A nanobody against a CaMKII delta-like protein from Ptychodera flava

The target is a calcium/calmodulin-dependent protein kinase type II subunit delta-like protein from Ptychodera flava, possibly a single domain of it. Its sequence is: MAKSFRRESGQRLHQSPLRATYTFSAGVIISLLLLGVKTTKADEDPKEEIIRITKEMLHAIDHRDFNTYRNMTVNYLSCFEPQTKGQLVEGLDFHKYFFDRFPISDGPTTIVNPRVHLFGTDVACIGYVRLRQRMVGSTAEVLQTQETRVWQKINGQWKLIHFHRSDS

The site is a helical surface rich in aromatic residues, bordered by loops and strands that carry charged side chains. The binder is a 120-residue nanobody that starts as: QVQLQESGGGLVQAGGSLRLSCAASGSISSIDYMGWYRQAPGKEREFVAGIASDGITYYADSVKGRFTISRDNDTVYLQMNSLKPEDTAVYYCAALEIIDVDRERYVVYWGQGTQVTVSS

Here is the predicted structure of the unmutated complex.
């Protein structure tokens, strides 16, 4: 019974009536509450937050949404990729070429056994195995990569600053 | 295998111009992208400019309006105008071969580099 509000707020009964102080602009407050519907994410476990933003970024990559990807990364993003022959490469603008050239990858994608390490409140490292299901010709295949990504909170937003990707 | 040979580096005064060339040879039929990266002492190798086989170009913000990349089949050129001391680096040619588009597999080939030095 008392849990009926749990999904909407995702929290206990202590939703602050601070917004009630704004009752003179109730329409705005109600709209923000409906949009903010939300803010149950404000209590999100920091490790789960890193997993969630990593999934959001991978979705943008798979759907070739460069604008979302760029907004989640820094301009000086560095990386190791498979078959770059061990060169550490810096510069986000080069990544746009890959978004332009590879078709949308809308098959199922799974992150397996993600492990998050937090360093204070502003830095995180996540490692996982990424599985993507693809049709290659007439055959269904699963593409596997191992990925490590380093996130830094900059001006209140998590940004990807480095990654290492390998395949098997 | 693909081999890349850079040329055109050298010493130039600030405000000057240089033109780099990179010729690809070997098994080059599948090269889709050629470009330039640079590495100054103590810094990471950073992207400068690139061009795809369909003529689409890509530039780092730091060189837009000053550098122009162009391609004639298996040779890529980088025209560098209004050079600054900050452009001093070893410039590496890179070529990218797409092996399998469905599996998102590719190979990058690197040249040996050519030194560009811009004196103030």
């Amino acid at each position: 019974m008392a849990k009926s509000f749990r999904r909407e707020s995702g929290q206990r009964l202590h939703q602050s009536p601070l917004r009630a102080t704004y009752t003179f602009s109730a329409g705005v407050i109600i709209s923000l509450l409906l949009l903010g519907v939300k803010t149950t994410k404000a209590d999100e476990d920091p490790k789960e937050e890193i997993i969630r933003i990593t999934k959001e970024m991978l979705h943008a990559i798979d759907h070739r949404d460069f604008n979302t990807y760029r907004n989640m990364t820094v301009n000086y993003l560095s990386c190791f990729e498979p078959q770059t022959k061990g060169q550490l490469v810096e510069g986000l603008d080069f990544h746009k070429y890959f978004f332009d050239r590879f078709p949308i990858s809308d098959g199922p994608t799974t992150i397996v056994n993600p492990r998050v390490h937090l360093f204070g409140t502003d830095v995180a490292c996540i490692g996982y195995v990424r599985l993507r299901q693809r049709m290659v010709g007439s055959t269904a295949e699963v593409l596997q990569t191992q990925e490590t990504r380093v996130w830094q909170k900059i001006n209140g937003q998590w940004k990807l600053i480095h990654f290492h990707r390998s395949d098997s | 295998q693909v081999q890349l040979q850079e040329s055109g580096g050298g010493l130039v005064q600030a405000g000057g111009s240089l033109r780099l060339s990179c010729a690809a040879s070997g098994s080059i039929s599948s090269i889709d992208y050629m470009g330039w990266y640079r590495q100054a002492p103590g810094k990471e190798r950073e992207f400068v400019a690139g061009i795809a086989s369909d003529g689409i170009t890509y530039y780092a913000d730091s060189v837009k309006g000053r550098f122009t990349i162009s391609r004639d089949n298996d040779t890529v050129y980088l025209q560098m105008n209004s050079l600054k001391p900050e452009d001093t680096a070893v410039y590496y040619c890179a070529a990218l071969e797409i092996i399998d588009v469905d599996r998102e597999r590719y190979v990058v080939y690197w040249g040996q580099g050519t030194q560009v030095t811009v004196s103030s």

Numbering is sequential along each chain and follows no antibody scheme. All structures and binding effects here are computed, not measured. Each variant is built on and compared with the template, meaning the best design so far.

The A52Q variant, in CDR2, is predicted to be a far worse binder than the template. Binder Ala52 only grazes target Tyr97 and Arg101, and with glutamine the complex cannot be modelled reliably. There may be little room for a longer side chain.

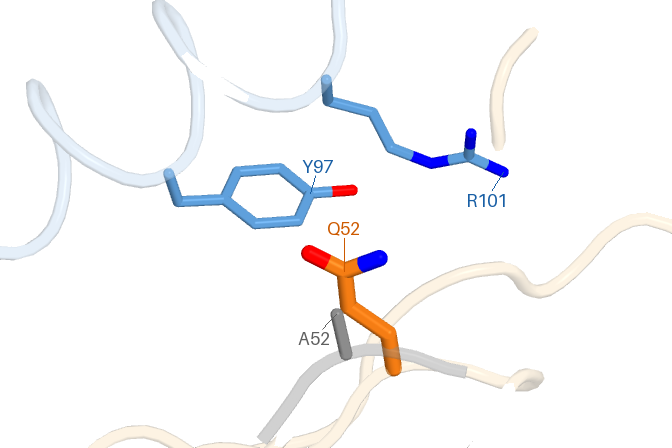
A52Q beside target Tyr97 and Arg101, with the old side chain in gray, the new one in orange and target residues in blue. The close-ups each come from a single predicted structure, whose polar contacts are dashed; the description keeps to bonds found in a majority of the models.

For Y58F, also in CDR2, the predicted verdict is a badly impaired binder. Binder Tyr58 lies against target Lys96, Tyr97 and Asp100 and hydrogen-bonds to that aspartate. The variant has no dependable placement. Only the hydroxyl is removed, so it seems to matter, though not necessarily through that bond.

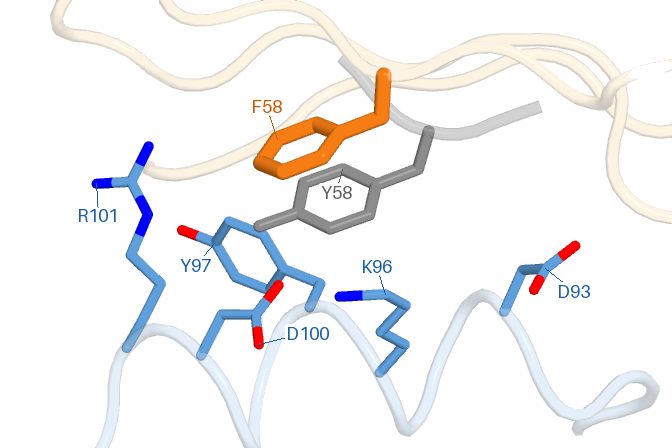
Y58F with target Lys96, Tyr97 and Asp100.

Variant A52W is predicted to be strongly affinity-lowering. The light contact with target Tyr97 and Arg101 gives way to an uncertain binding mode. A polar and an aromatic replacement both fare poorly, which points to size as the problem.

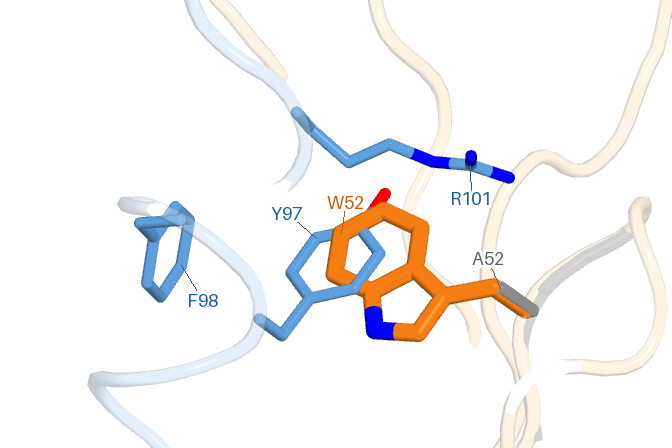
A52W laid onto the template's pose, near target Tyr97, Phe98 and Arg101.

Judged against the template, the D54G variant's predicted hold on the target is firmer. Binder Asp54 in CDR2 forms a salt bridge with target Arg101, whereas glycine makes no lasting contact. Binder Asp32, already paired with that arginine, now also packs against it. The lost bridge may be redundant, or glycine may let the loop settle better. D54G is carried forward.

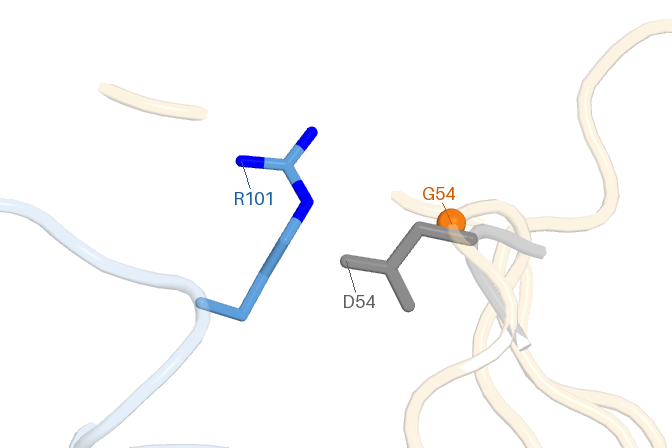
D54G with target Arg101.

In the prediction, the CDR3 variant E104T looks like a much worse binder than the template. Binder Glu104 forms salt bridges with target Arg64 and Arg132 and rests on Phe102. Threonine gives no reliable complex, probably because it lacks the charge and reach to engage the arginines.

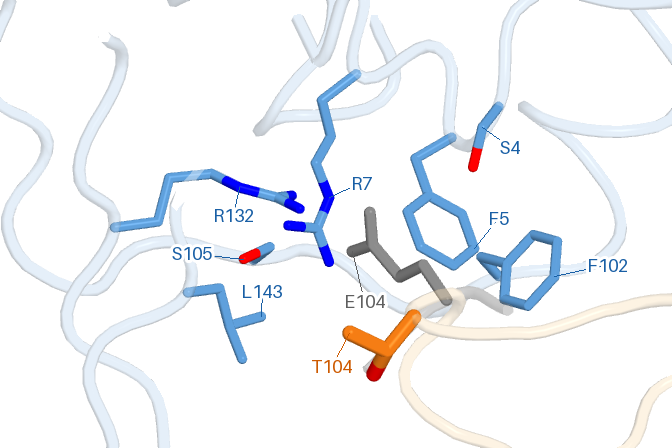
E104T laid onto the template's pose, near target Phe102, Ser105 and Arg132.

The computed verdict on Y58H is a severely impaired binder. Binder Tyr58 here touches target Lys96 and Tyr97 and hydrogen-bonds to Asp100, while the histidine variant cannot be placed with confidence. A smaller polar ring is apparently no substitute.

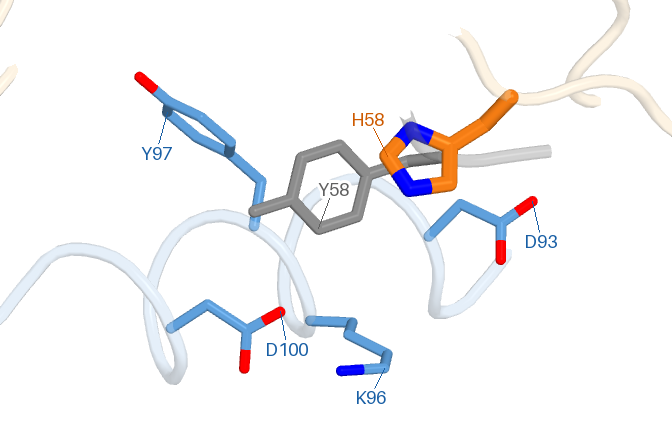
Y58H with target Asp93, Lys96, Tyr97 and Asp100.

Variant Y106W, in CDR3, is modelled as affinity-lowering. Binder Tyr106 sits against target Gln83 and Phe98, and tryptophan keeps these neighbours and adds Phe102. The contacts do not explain the loss, but they show that touching more of the target need not help.

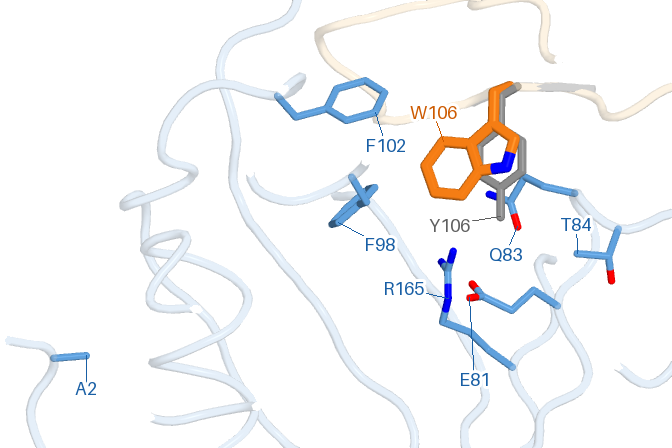
Y106W with target Gln83, Phe98 and Phe102.

With E104Y, the expected hold on the target is far looser than the template's. Tyrosine could in principle pack against target Phe102, but it cannot replace the salt bridges to Arg64 and Arg132, and no trustworthy pose emerges. With small and large neutral residues both disfavored, the negative charge is the likely requirement.

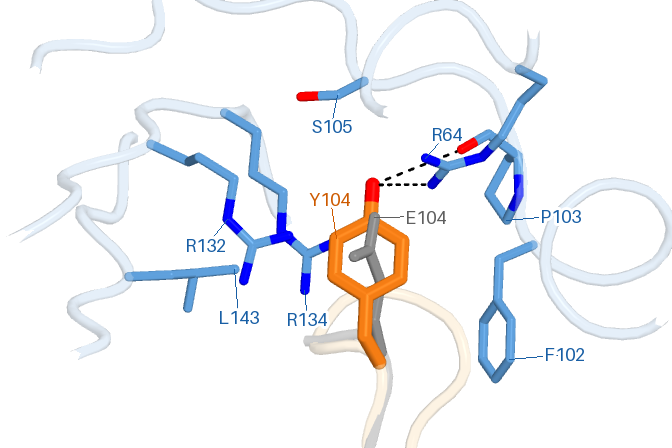
E104Y with target Arg64, Phe102 and Arg132.

The D32E variant, in CDR1, is predicted to bind far worse than the template. Glutamate preserves the salt bridge to target Arg101 but loses the aspartate's packing against it and the hydrogen bond to target Tyr97. The extra methylene probably misplaces the carboxylate, so charge alone is not enough.

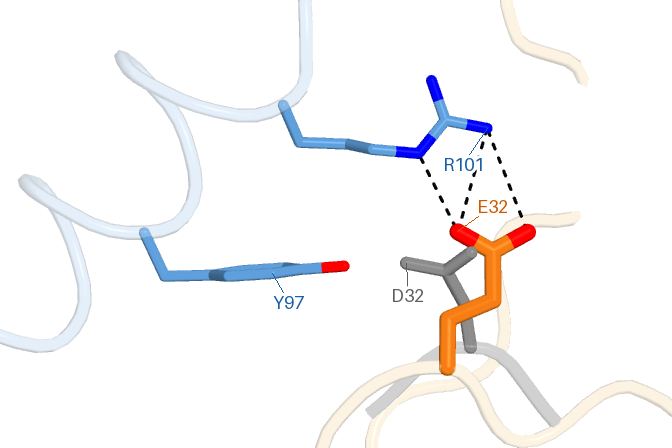
D32E with target Tyr97 and Arg101.

For Y33G, the next position in CDR1, the prediction is a greatly impaired binder. Binder Tyr33 nestles against target Phe94 and Tyr97. Glycine leaves the binding mode unresolved, presumably because it removes that packing and offers nothing in exchange.

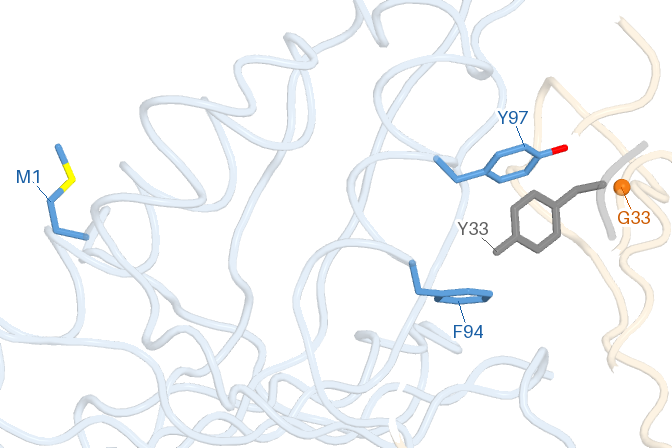
Y33G with target Phe94 and Tyr97.

Variant Y59F, in CDR2, is computed to be affinity-preserving. Either ring only brushes target Asp93, so this hydroxyl seems to contribute little. The template keeps its tyrosine.

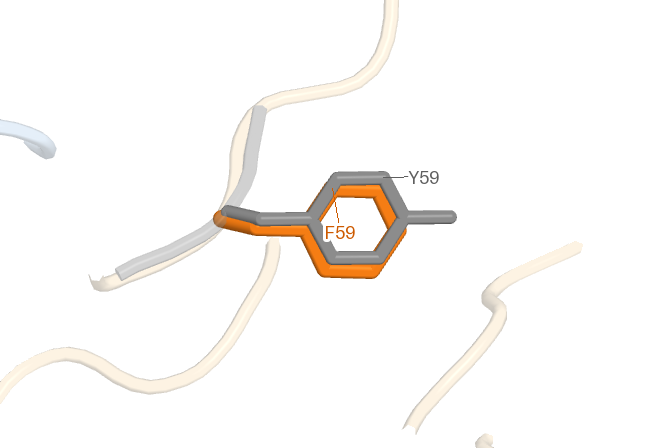
Y59F, with no target residue close enough to be drawn.

Relative to the template, Y33A has a much looser predicted hold. The tyrosine's packing against target Phe94 and Tyr97 again gives way to an unreliable model. Like glycine, alanine is probably too short to make a useful contact.

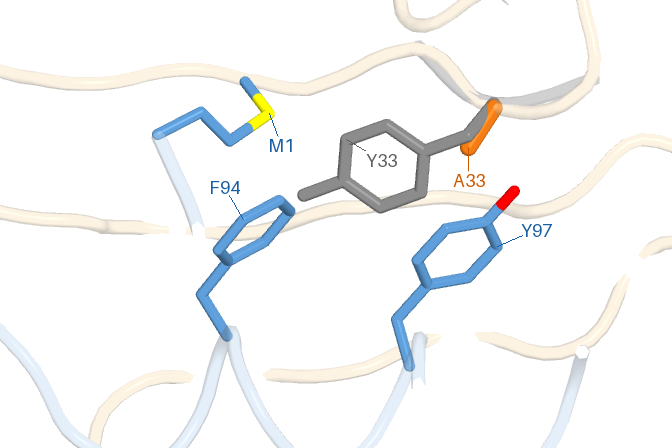
Y33A laid onto the template's pose, near target Phe94 and Tyr97.

As modelled, Y33D looks like a better binder than the template. Binder Asp33 gives up the aromatic packing, but hydrogen-bonds to target Tyr97 and lies against Arg101, forming a salt bridge with it. Binder Asp32 loses these same interactions, so the role passes to its neighbour. Elsewhere, binder Phe47, Tyr58 and Ala60 gain packing against target Tyr97, Arg101 and Asp93, respectively. Position 33 thus seems to need a side chain that engages the target, though not necessarily a ring. Y33D joins D54G in the template.

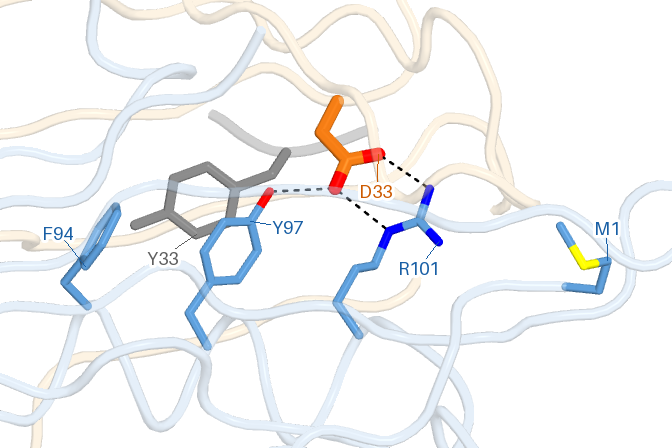
Y33D with target Phe94, Tyr97 and Arg101.

For Y58F combined with Y106F, the predicted verdict is a heavily impaired binder. Binder Phe58 retains the tyrosine's packing against target Tyr97, Asp100 and Arg101, and binder Phe106 adds target Gln83 and Phe98 to the existing contact with Phe102. However, binder Leu96, Glu104 and Trp110 lose contacts with target Phe98, Ser105 and Thr84, respectively, and binder Lys64 approaches the like-charged target Lys96. The interface may shift unfavorably, but this variant alone cannot say which substitution is responsible.

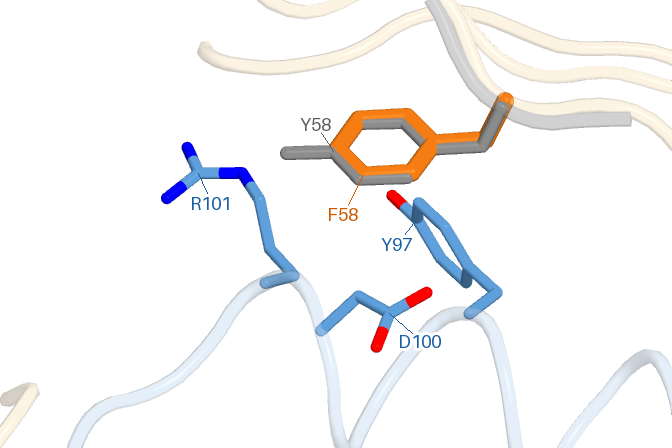
Y58F with target Tyr97, Asp100 and Arg101.

The variant carrying Y58S and I98T is predicted to be sharply affinity-lowering. In the template, binder Tyr58 covers target Tyr97, Asp100 and Arg101, and binder Ile98 in CDR3 meets target Phe102. The variant has no credible pose. Both replacements are smaller and offer less nonpolar surface, and their effects cannot be separated.

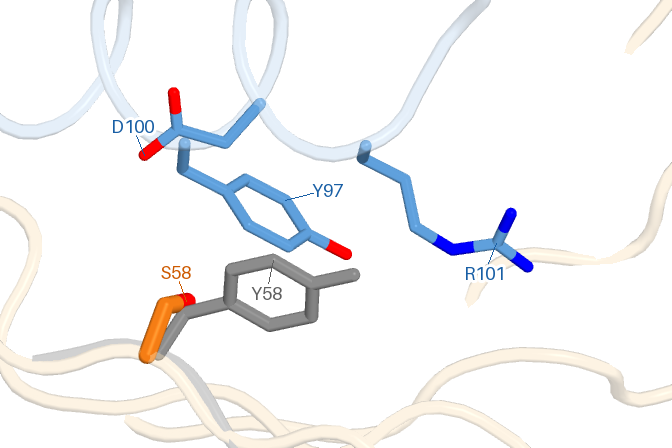
Y58S laid onto the template's pose, near target Tyr97, Asp100 and Arg101.

With V107T and V108T together in CDR3, the computed hold is firmer than the template's. Binder Val107 packs against target Lys85, whereas Thr107 only skims it and Gln83. Binder Thr108 keeps the valine's main-chain hydrogen bond with target Gln83 and trades packing for a further hydrogen bond to that residue's backbone. Threonine resembles valine in shape but carries a hydroxyl, a plausible source of the gain, although neither substitution is tested alone. Both are carried forward.

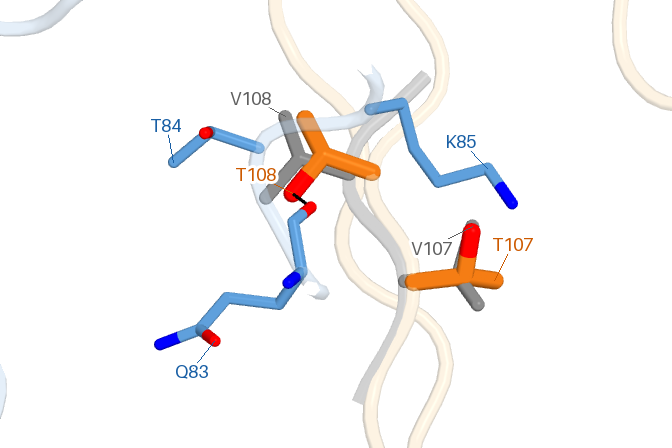
V107T and V108T with target Gln83, Thr84 and Lys85.

Y106F on its own is predicted to be neither a better nor a worse binder than the template, and is not adopted. The binder's ring again extends its contacts from target Phe102 to Gln83 and Phe98, and binder Glu104 gains a salt bridge with target Arg64, without net benefit. This suggests that Y58F is the damaging half of the earlier pair. Binder Tyr58 has no hydrogen bond to target Asp100 in that pair's template, so the contacts leave the value of its hydroxyl unexplained.

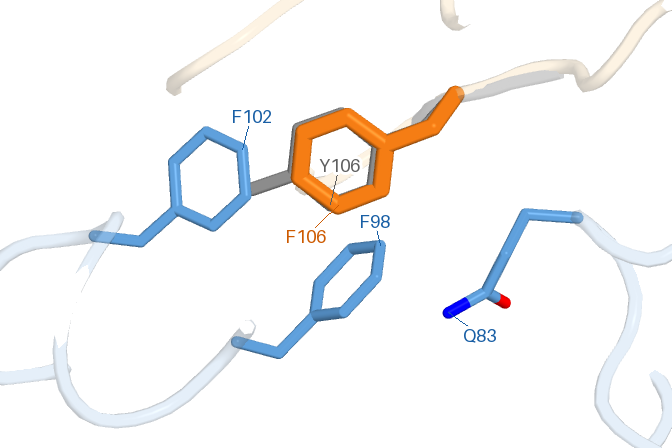
Y106F with target Gln83, Phe98 and Phe102.

The best design carries Y33D, D54G, V107T and V108T. It is predicted to bind far better than the starting nanobody, with a confidently modelled interface. Its sequence is: QVQLQESGGGLVQAGGSLRLSCAASGSISSIDDMGWYRQAPGKEREFVAGIASGGITYYADSVKGRFTISRDNDTVYLQMNSLKPEDTAVYYCAALEIIDVDRERYTTYWGQGTQVTVSS

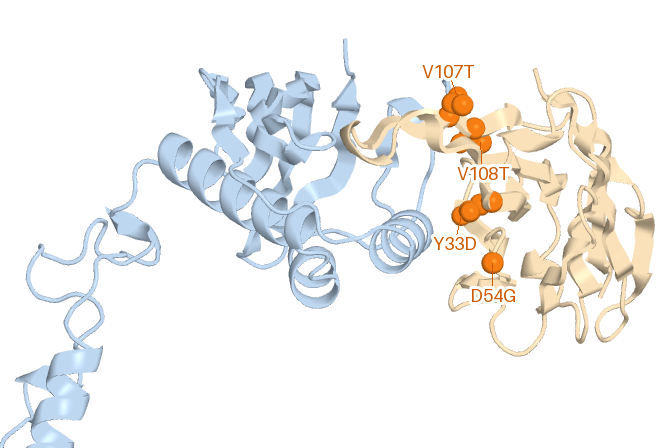
The final complex, with the target in pale blue, the binder in pale orange and the side chains that differ from the start as orange spheres.

The predictions favor a binder that meets this target's arginines with well-placed acids and covers its aromatic surface. Around target Tyr97 and Arg101, that means aspartate at binder position 33, tyrosine at 58, a small alanine at 52 and glycine rather than aspartate at 54. In CDR3, they favor glutamate at 104, facing target Arg132, and the threonine pair at 107 and 108, beside target Gln83. Binder Leu96, Ile98 and Tyr106 cover target Phe102, with phenylalanine equally acceptable at 106. Binder Arg103 pairs with target Glu141, and framework Tyr37, Arg45, Phe47 and Trp110 supply packing and hydrogen bonds, though no variant tests these residues.

The changes to avoid in the binder, according to the predictions, are added bulk at 52 or 106, a neutral residue at 104, glycine or alanine at 33, and even conservative replacements of Tyr58. Lengthening Asp32 is also disfavored, at least while it is the partner of target Tyr97 and Arg101.